Interviewer: What surface does this nanobody cover on its target, a bacterial ATPase AAA-type core domain-containing protein?

Designer: A largely hydrophobic patch where helices meet strands, with charged residues around the rim. All structures and outcomes here are computed, not measured.

Interviewer: The target sequence is: MFSNRFGKKAIYLLDEPEAALSPARQLAFLQIIKELEQEAQFIIATHSPILLGYPHAQIIDFDARPIRETRYEDTMHYIITRRFLENRSKMLQELFDEGDE

The starting nanobody, numbered sequentially rather than by an antibody scheme, is: EVQVVESGGGLVQPGGSLRLSCAASGFSSDISPDAIGWYRQAPGNQHERVAIILFFGSAFYPDSVKGRFTISRDNAKNTGYLQMNSLKSEDTAVYYCATILFREDASRTTYWGQGTQVTVSS

Each swap is in the binder, and the residues it touches are the target's. The first trial changes serine 58 to lysine, phenylalanine 60 to tryptophan and alanine 106 to serine. Is the binder predicted to lose grip?

Designer: In CDR2, Ser58 grazes Leu14, and Phe60 rests against Tyr12, Leu36, Ala40 and Phe42. In CDR3, Ala106 touches Leu27 and makes a backbone hydrogen bond to Gln31. Yes, the predicted grip loosens. No reliable pose emerges, and no single swap can be blamed.

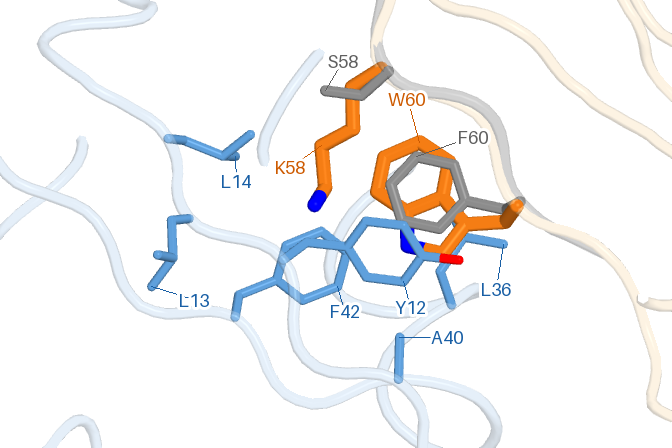
Phenylalanine 60 to tryptophan and serine 58 to lysine are overlaid on the earlier pose near Tyr12, Leu14 and Phe42, with old side chains gray, new ones orange and target residues blue. These views use one predicted model apiece and draw its polar contacts as dashes; a bond that most other predictions lack is treated as absent in the text.

Interviewer: Is it expected to attach better with phenylalanine 55 to methionine, phenylalanine 56 to methionine and arginine 108 to serine?

Designer: Phe55 touches Leu21, while Phe56 covers Leu14, Pro17 and Phe29. Arg108 meets Ile32 and forms a salt bridge with Glu35. No, it is predicted to attach less well. Its placement is uncertain, leaving the cause open.

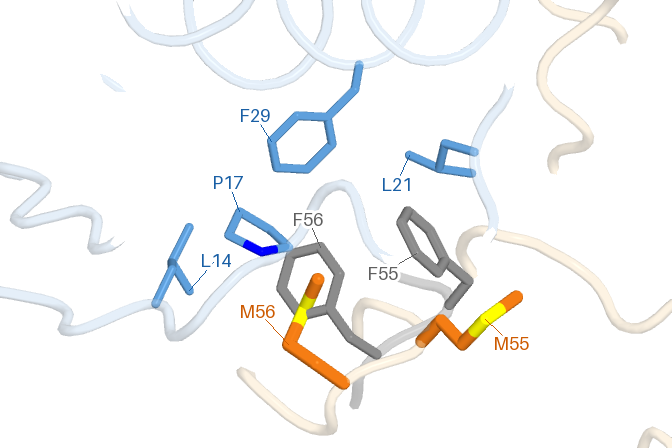
Phenylalanines 55 and 56 to methionine, near target Leu14, Pro17, Leu21 and Phe29.

Interviewer: Might phenylalanine 56 to threonine alone, taking that ring off Leu14, Pro17 and Phe29, make predicted binding poorer?

Designer: No, it is expected to bind better, and this becomes the working design. Thr56 keeps only Leu14. The binder's Phe55 gains Phe29, while its Leu54 loses Ile32. A smaller residue may let the neighboring ring settle in.

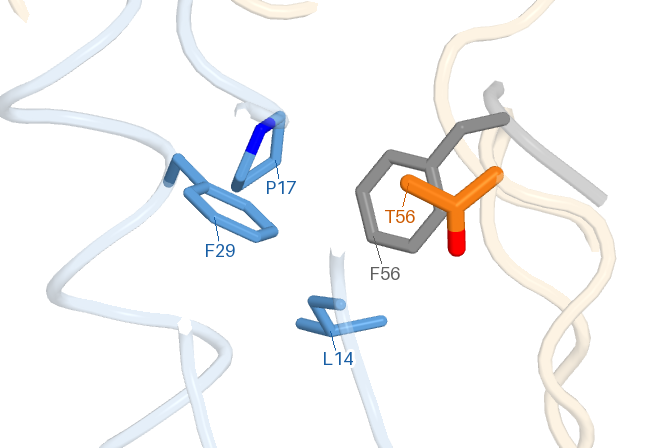
Phenylalanine 56 to threonine, near target Leu14, Pro17 and Phe29.

Interviewer: Does arginine 103 to glutamine help or hurt?

Designer: Arg103 only brushes Ala24 and Arg25. Neither, by prediction, so arginine stays. Glutamine is just as peripheral, which probably explains it, although the binder's Phe55 picks up Pro17.

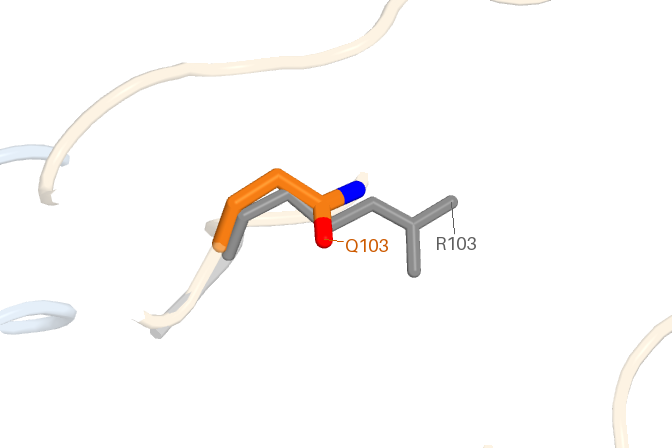
Arginine 103 to glutamine, with no target residue close enough to draw.

Interviewer: Would alanine 106 to tryptophan be expected to cost it grip?

Designer: Ala106 now sits against Ala24 and Leu27, its backbone bonded to Gln31. Yes, the modelled grip loosens sharply. There is no dependable pose, but a space that suits a methyl group probably cannot take an indole ring.

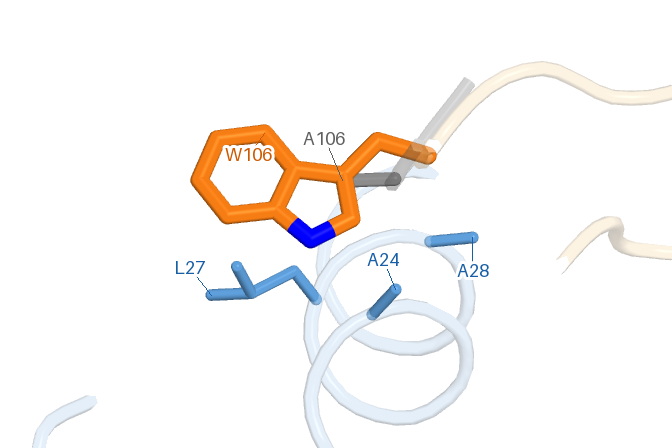
Alanine 106 to tryptophan, near target Ala24, Leu27 and Ala28.

Interviewer: After glutamate 104 to tyrosine, is the binder predicted to attach better?

Designer: Glu104 hydrogen-bonds to Ser22 and lies against Arg25. No, predicted attachment is far weaker. The variant cannot be placed reliably. A bulky neutral ring may be a poor substitute for a carboxylate beside a hydroxyl and a positive charge.

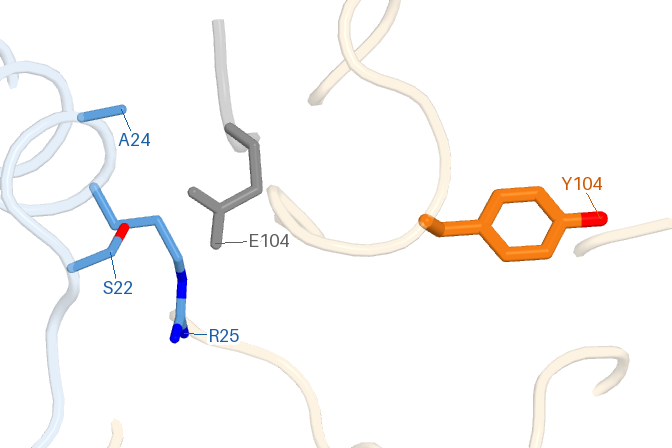
Glutamate 104 to tyrosine, overlaid on the earlier pose near target Ser22, Ala24 and Arg25.

Interviewer: Should we expect poorer binding from alanine 59 to threonine with phenylalanine 60 to isoleucine?

Designer: Ala59 makes a backbone hydrogen bond to Tyr12, and Phe60 spans Tyr12, Leu36, Ala40 and Phe42. No, better binding is expected, and both swaps carry forward. Thr59 keeps the bond, while Ile60 touches just Tyr12 and Ala40. A compact branched residue may fit better beside the strands, though neither swap is isolated here.

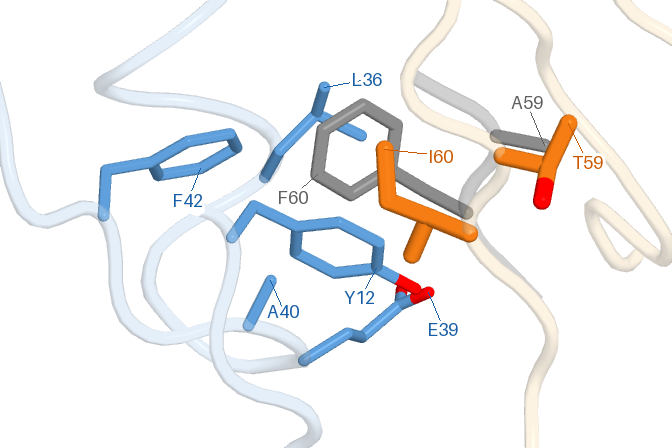
Phenylalanine 60 to isoleucine and alanine 59 to threonine, near target Tyr12, Leu36, Ala40 and Phe42.

Interviewer: Does leucine 54 to threonine with serine 58 to methionine help or hurt?

Designer: Leu54 leans on Leu36, and Ser58 on Tyr12. The pair hurts badly in the prediction. With no trustworthy pose, lost hydrophobic contact at 54 and crowding at 58 are only possibilities.

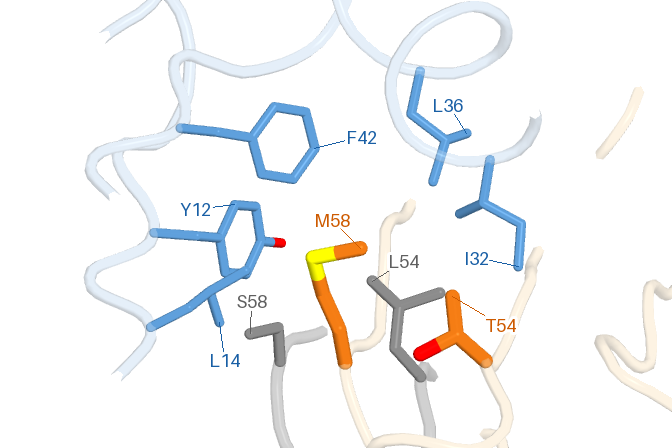
Serine 58 to methionine and leucine 54 to threonine, near target Tyr12, Leu14 and Leu36.

Interviewer: Would arginine 108 to valine loosen the modelled grip?

Designer: Arg108 lies along Gln31, hydrogen-bonds to it and pairs with Glu35. No, the computed grip tightens, and valine joins the working design. It nestles against Ala28, Gln31 and Ile32. Elsewhere in the binder, Ile60 gains Phe42, Phe102 gains a backbone hydrogen bond to Arg25, and Ser58 eases off Tyr12. Close nonpolar packing on this helix seems to outweigh the salt bridge.

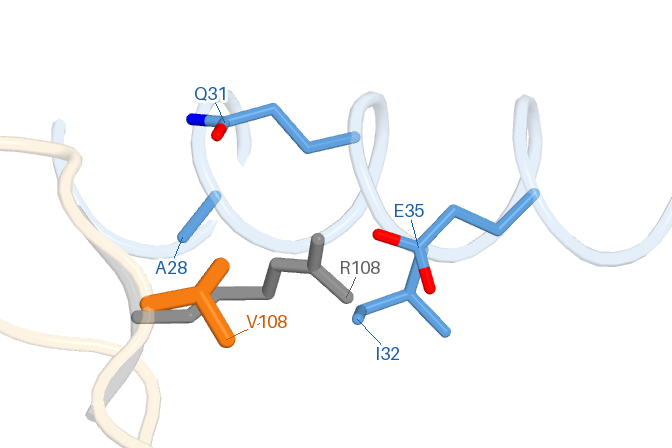
Arginine 108 to valine, near target Ala28, Gln31, Ile32 and Glu35.

Interviewer: Is computed attachment better after isoleucine 31 to valine, serine 58 to threonine and threonine 59 to alanine?

Designer: Ile31, in CDR1, has no lasting contact. Ser58 skims Tyr12 and Leu14, and Thr59 has the backbone bond to Tyr12. Yes, predicted attachment improves, and all three are kept. Thr58 presses on Tyr12 and Leu14, Ala59 loses the bond, and Val31 stays clear. Threonine's extra methyl is a plausible contributor, but the credit belongs to the set.

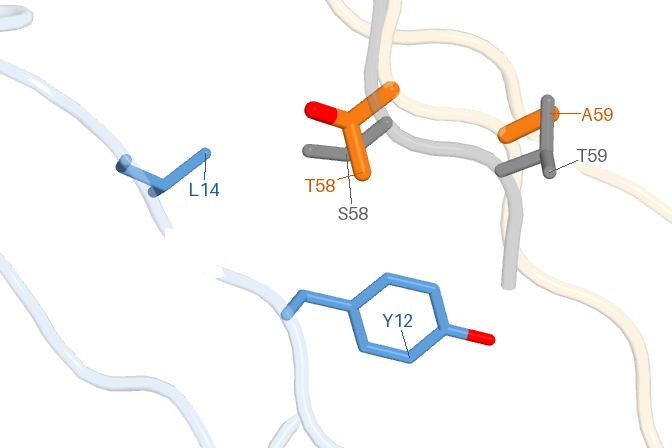
Serine 58 to threonine and threonine 59 to alanine, near target Tyr12 and Leu14.

Interviewer: Might it be predicted to bind more poorly with isoleucine 60 to phenylalanine and arginine 103 to leucine?

Designer: Ile60 contacts Tyr12 and Phe42, while Arg103 grazes Ala24, Arg25 and Ala28. Yes, poorer binding is expected. Phe60 adds Leu36 and Ala40, and Leu103 stays marginal, so the contacts don't explain the loss.

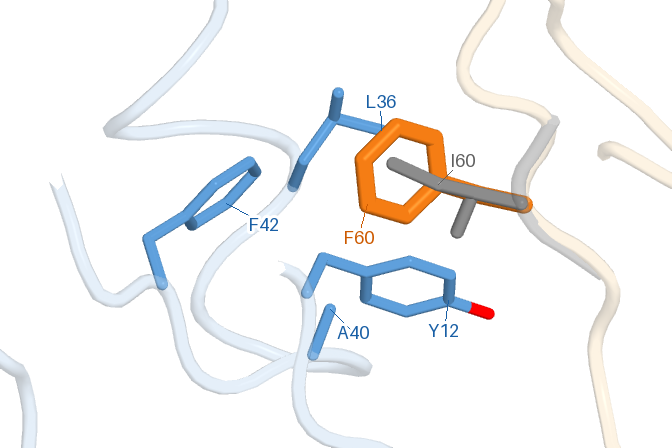
Isoleucine 60 to phenylalanine, near target Tyr12, Leu36, Ala40 and Phe42.

Interviewer: Do threonine 58 to alanine, isoleucine 60 to asparagine and alanine 106 to glycine help or hurt?

Designer: Thr58 and Ile60 share Tyr12 and reach Leu14 and Phe42 respectively, while Ala106 meets Ala24, Leu27 and Gln31. The swaps hurt predicted binding. Ala58 loses Leu14, Asn60 trades Phe42 for Ala10, and Gly106 keeps only its backbone bond. The binder's Leu54 moves from Leu36 to Tyr12, and its Phe102 gains Leu21. Thinner hydrophobic packing at the swapped positions is the likely cost.

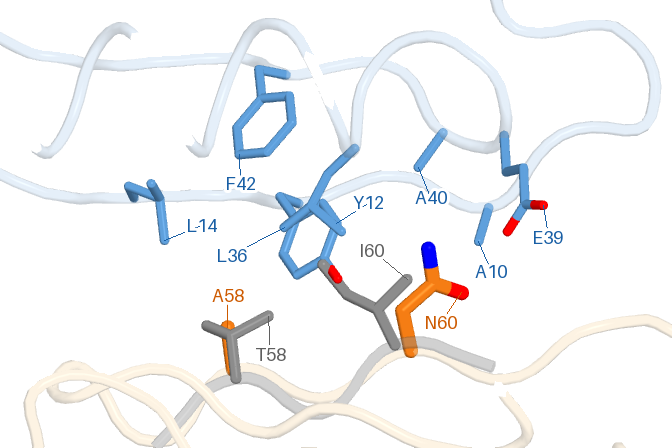
Isoleucine 60 to asparagine and threonine 58 to alanine, near target Ala10, Tyr12, Leu14 and Phe42.

Interviewer: With phenylalanine 55 to alanine and phenylalanine 102 to glutamate, would it be expected to lose grip?

Designer: Phe55 covers Pro17, Leu21 and Phe29, and Phe102 covers Arg25, Ala28, Phe29 and Ile32. Yes, the predicted grip is far looser. No convincing pose remains, perhaps because two rings leave the hydrophobic patch and a charge arrives.

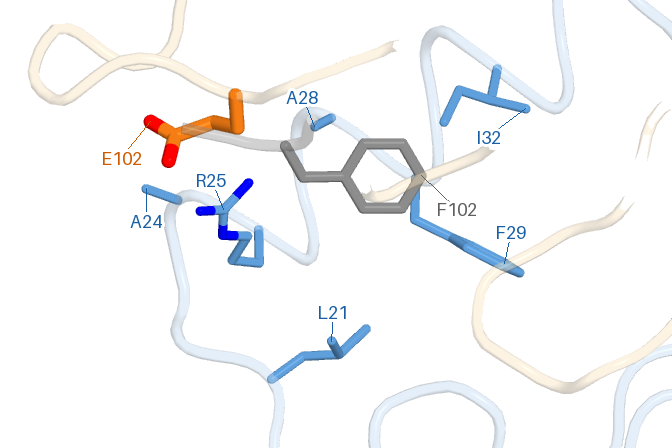
Phenylalanine 102 to glutamate, near target Arg25, Ala28, Phe29 and Ile32.

Interviewer: Is it predicted to attach better with threonine 56 to asparagine, threonine 58 to serine and isoleucine 100 to valine?

Designer: Both threonines rest on Leu14, Thr58 also on Tyr12, and Ile100 hardly reaches Ile32. No, modelled attachment weakens. Asn56 and Ser58 merely brush Leu14, and Val100 stays marginal. The binder's Leu54 loses Leu36, though its Ala59 regains the bond to Tyr12. Looser packing on the strand may be responsible.

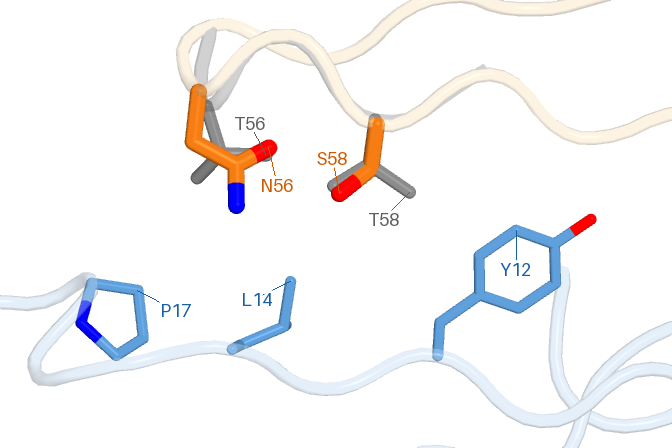
Threonine 58 to serine and threonine 56 to asparagine, near target Tyr12, Leu14 and Pro17.

Interviewer: Might computed binding suffer from isoleucine 60 to phenylalanine, arginine 103 to glycine and alanine 106 to glycine?

Designer: Ile60 holds Tyr12 and Phe42, Arg103 skirts the helix, and Ala106 fits against Ala24 and Leu27. Yes, much poorer binding is expected. Phe60 again adds Leu36 and Ala40, Gly103 touches little, and Gly106 retains just the Gln31 bond. Two glycines may also make CDR3 too flexible.

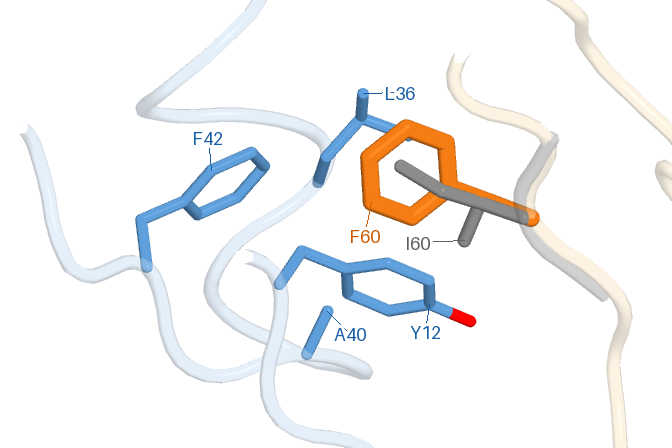
Isoleucine 60 to phenylalanine, beside target Tyr12, Leu36, Ala40 and Phe42.

Interviewer: Take isoleucine 60 to asparagine, isoleucine 100 to valine and alanine 106 to glycine. Help or hurt?

Designer: Ile60 and Ala106 start with those same contacts, and Ile100 grazes Ile32. This hurts greatly in the prediction. Asn60 keeps only Tyr12, Gly106 only the Gln31 bond, and Val100 still grazes Ile32. Again the binder's Leu54 leaves Leu36 for Tyr12, and its Phe102 gains Leu21. Losing nonpolar contact on both strand and helix probably matters.

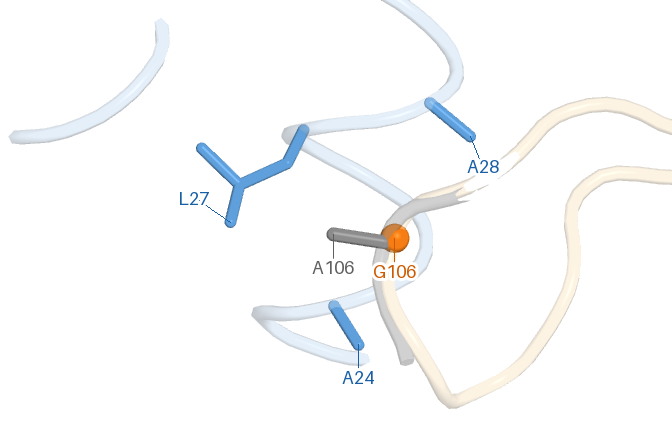
Alanine 106 to glycine, near target Ala24, Leu27 and Ala28.

Interviewer: Would the predicted grip slip with arginine 103 to threonine and glutamate 104 to alanine?

Designer: Arg103 touches the helix lightly, while Glu104 engages Ser22 and Arg25. Yes, the computed grip loosens. Thr103 remains peripheral, and Ala104 only skims Ala24. The lost glutamate contacts are the likelier cause, though the swaps come together.

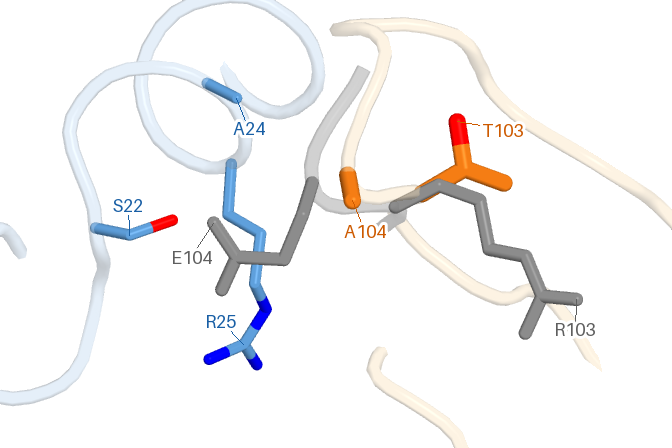
Glutamate 104 to alanine and arginine 103 to threonine, near target Ser22, Ala24 and Arg25.

Interviewer: Does modelled attachment improve with phenylalanine 55 to isoleucine, arginine 103 to valine and glutamate 104 to leucine?

Designer: Phe55 lies on Pro17, Leu21 and Phe29, Arg103 is at the edge, and Glu104 meets Ser22 and Arg25. No, it is predicted to attach far less well. The pose is unresolved, but losing both the ring and the carboxylate could account for that.

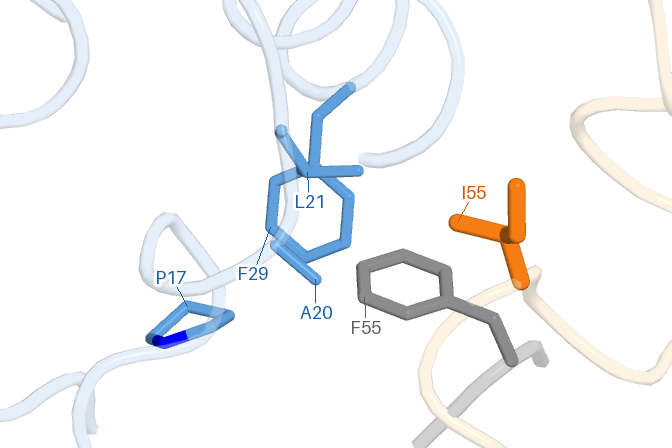
Phenylalanine 55 to isoleucine, near target Pro17, Leu21 and Phe29.

Interviewer: Which design ranks highest overall?

Designer: The working design with Val31, Thr56, Thr58, Ile60 and Val108, and position 59 back at alanine. It is predicted to bind far better than the start, with a confidently modelled interface.

Its sequence is: EVQVVESGGGLVQPGGSLRLSCAASGFSSDVSPDAIGWYRQAPGNQHERVAIILFTGTAIYPDSVKGRFTISRDNAKNTGYLQMNSLKSEDTAVYYCATILFREDASVTTYWGQGTQVTVSS

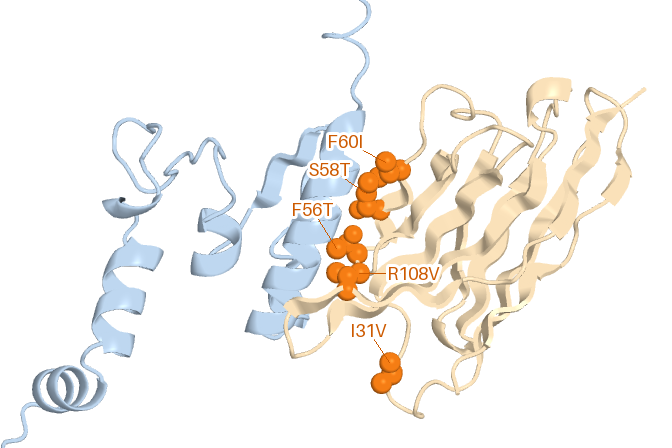
The whole final complex, with the target pale blue, the binder pale orange and side chains that differ from the start as orange spheres.

Interviewer: What does this target want from a binder?

Designer: The predictions favor an aromatic center, with binder Phe55 and Phe102 around target Phe29, flanked by compact side chains. That means threonines at 56 and 58 and isoleucine at 60 along the target's strands, and alanine at 106 and valine at 108 against its helix.

At the rim, they favor binder Glu104 beside target Ser22 and Arg25. Binder Asp34 and Arg49 form salt bridges with target Arg25 and Glu39, and binder Ile52 and Leu54 cover target Leu36, though no trial isolates their worth.

They disfavor bulky rings at binder positions 56, 104 and 106, and probably 60. They also disfavor combinations that remove the central phenylalanines, put asparagine at 60 or cut 106 down to glycine. Around the center, a snug fit appears to count for more than touching many residues.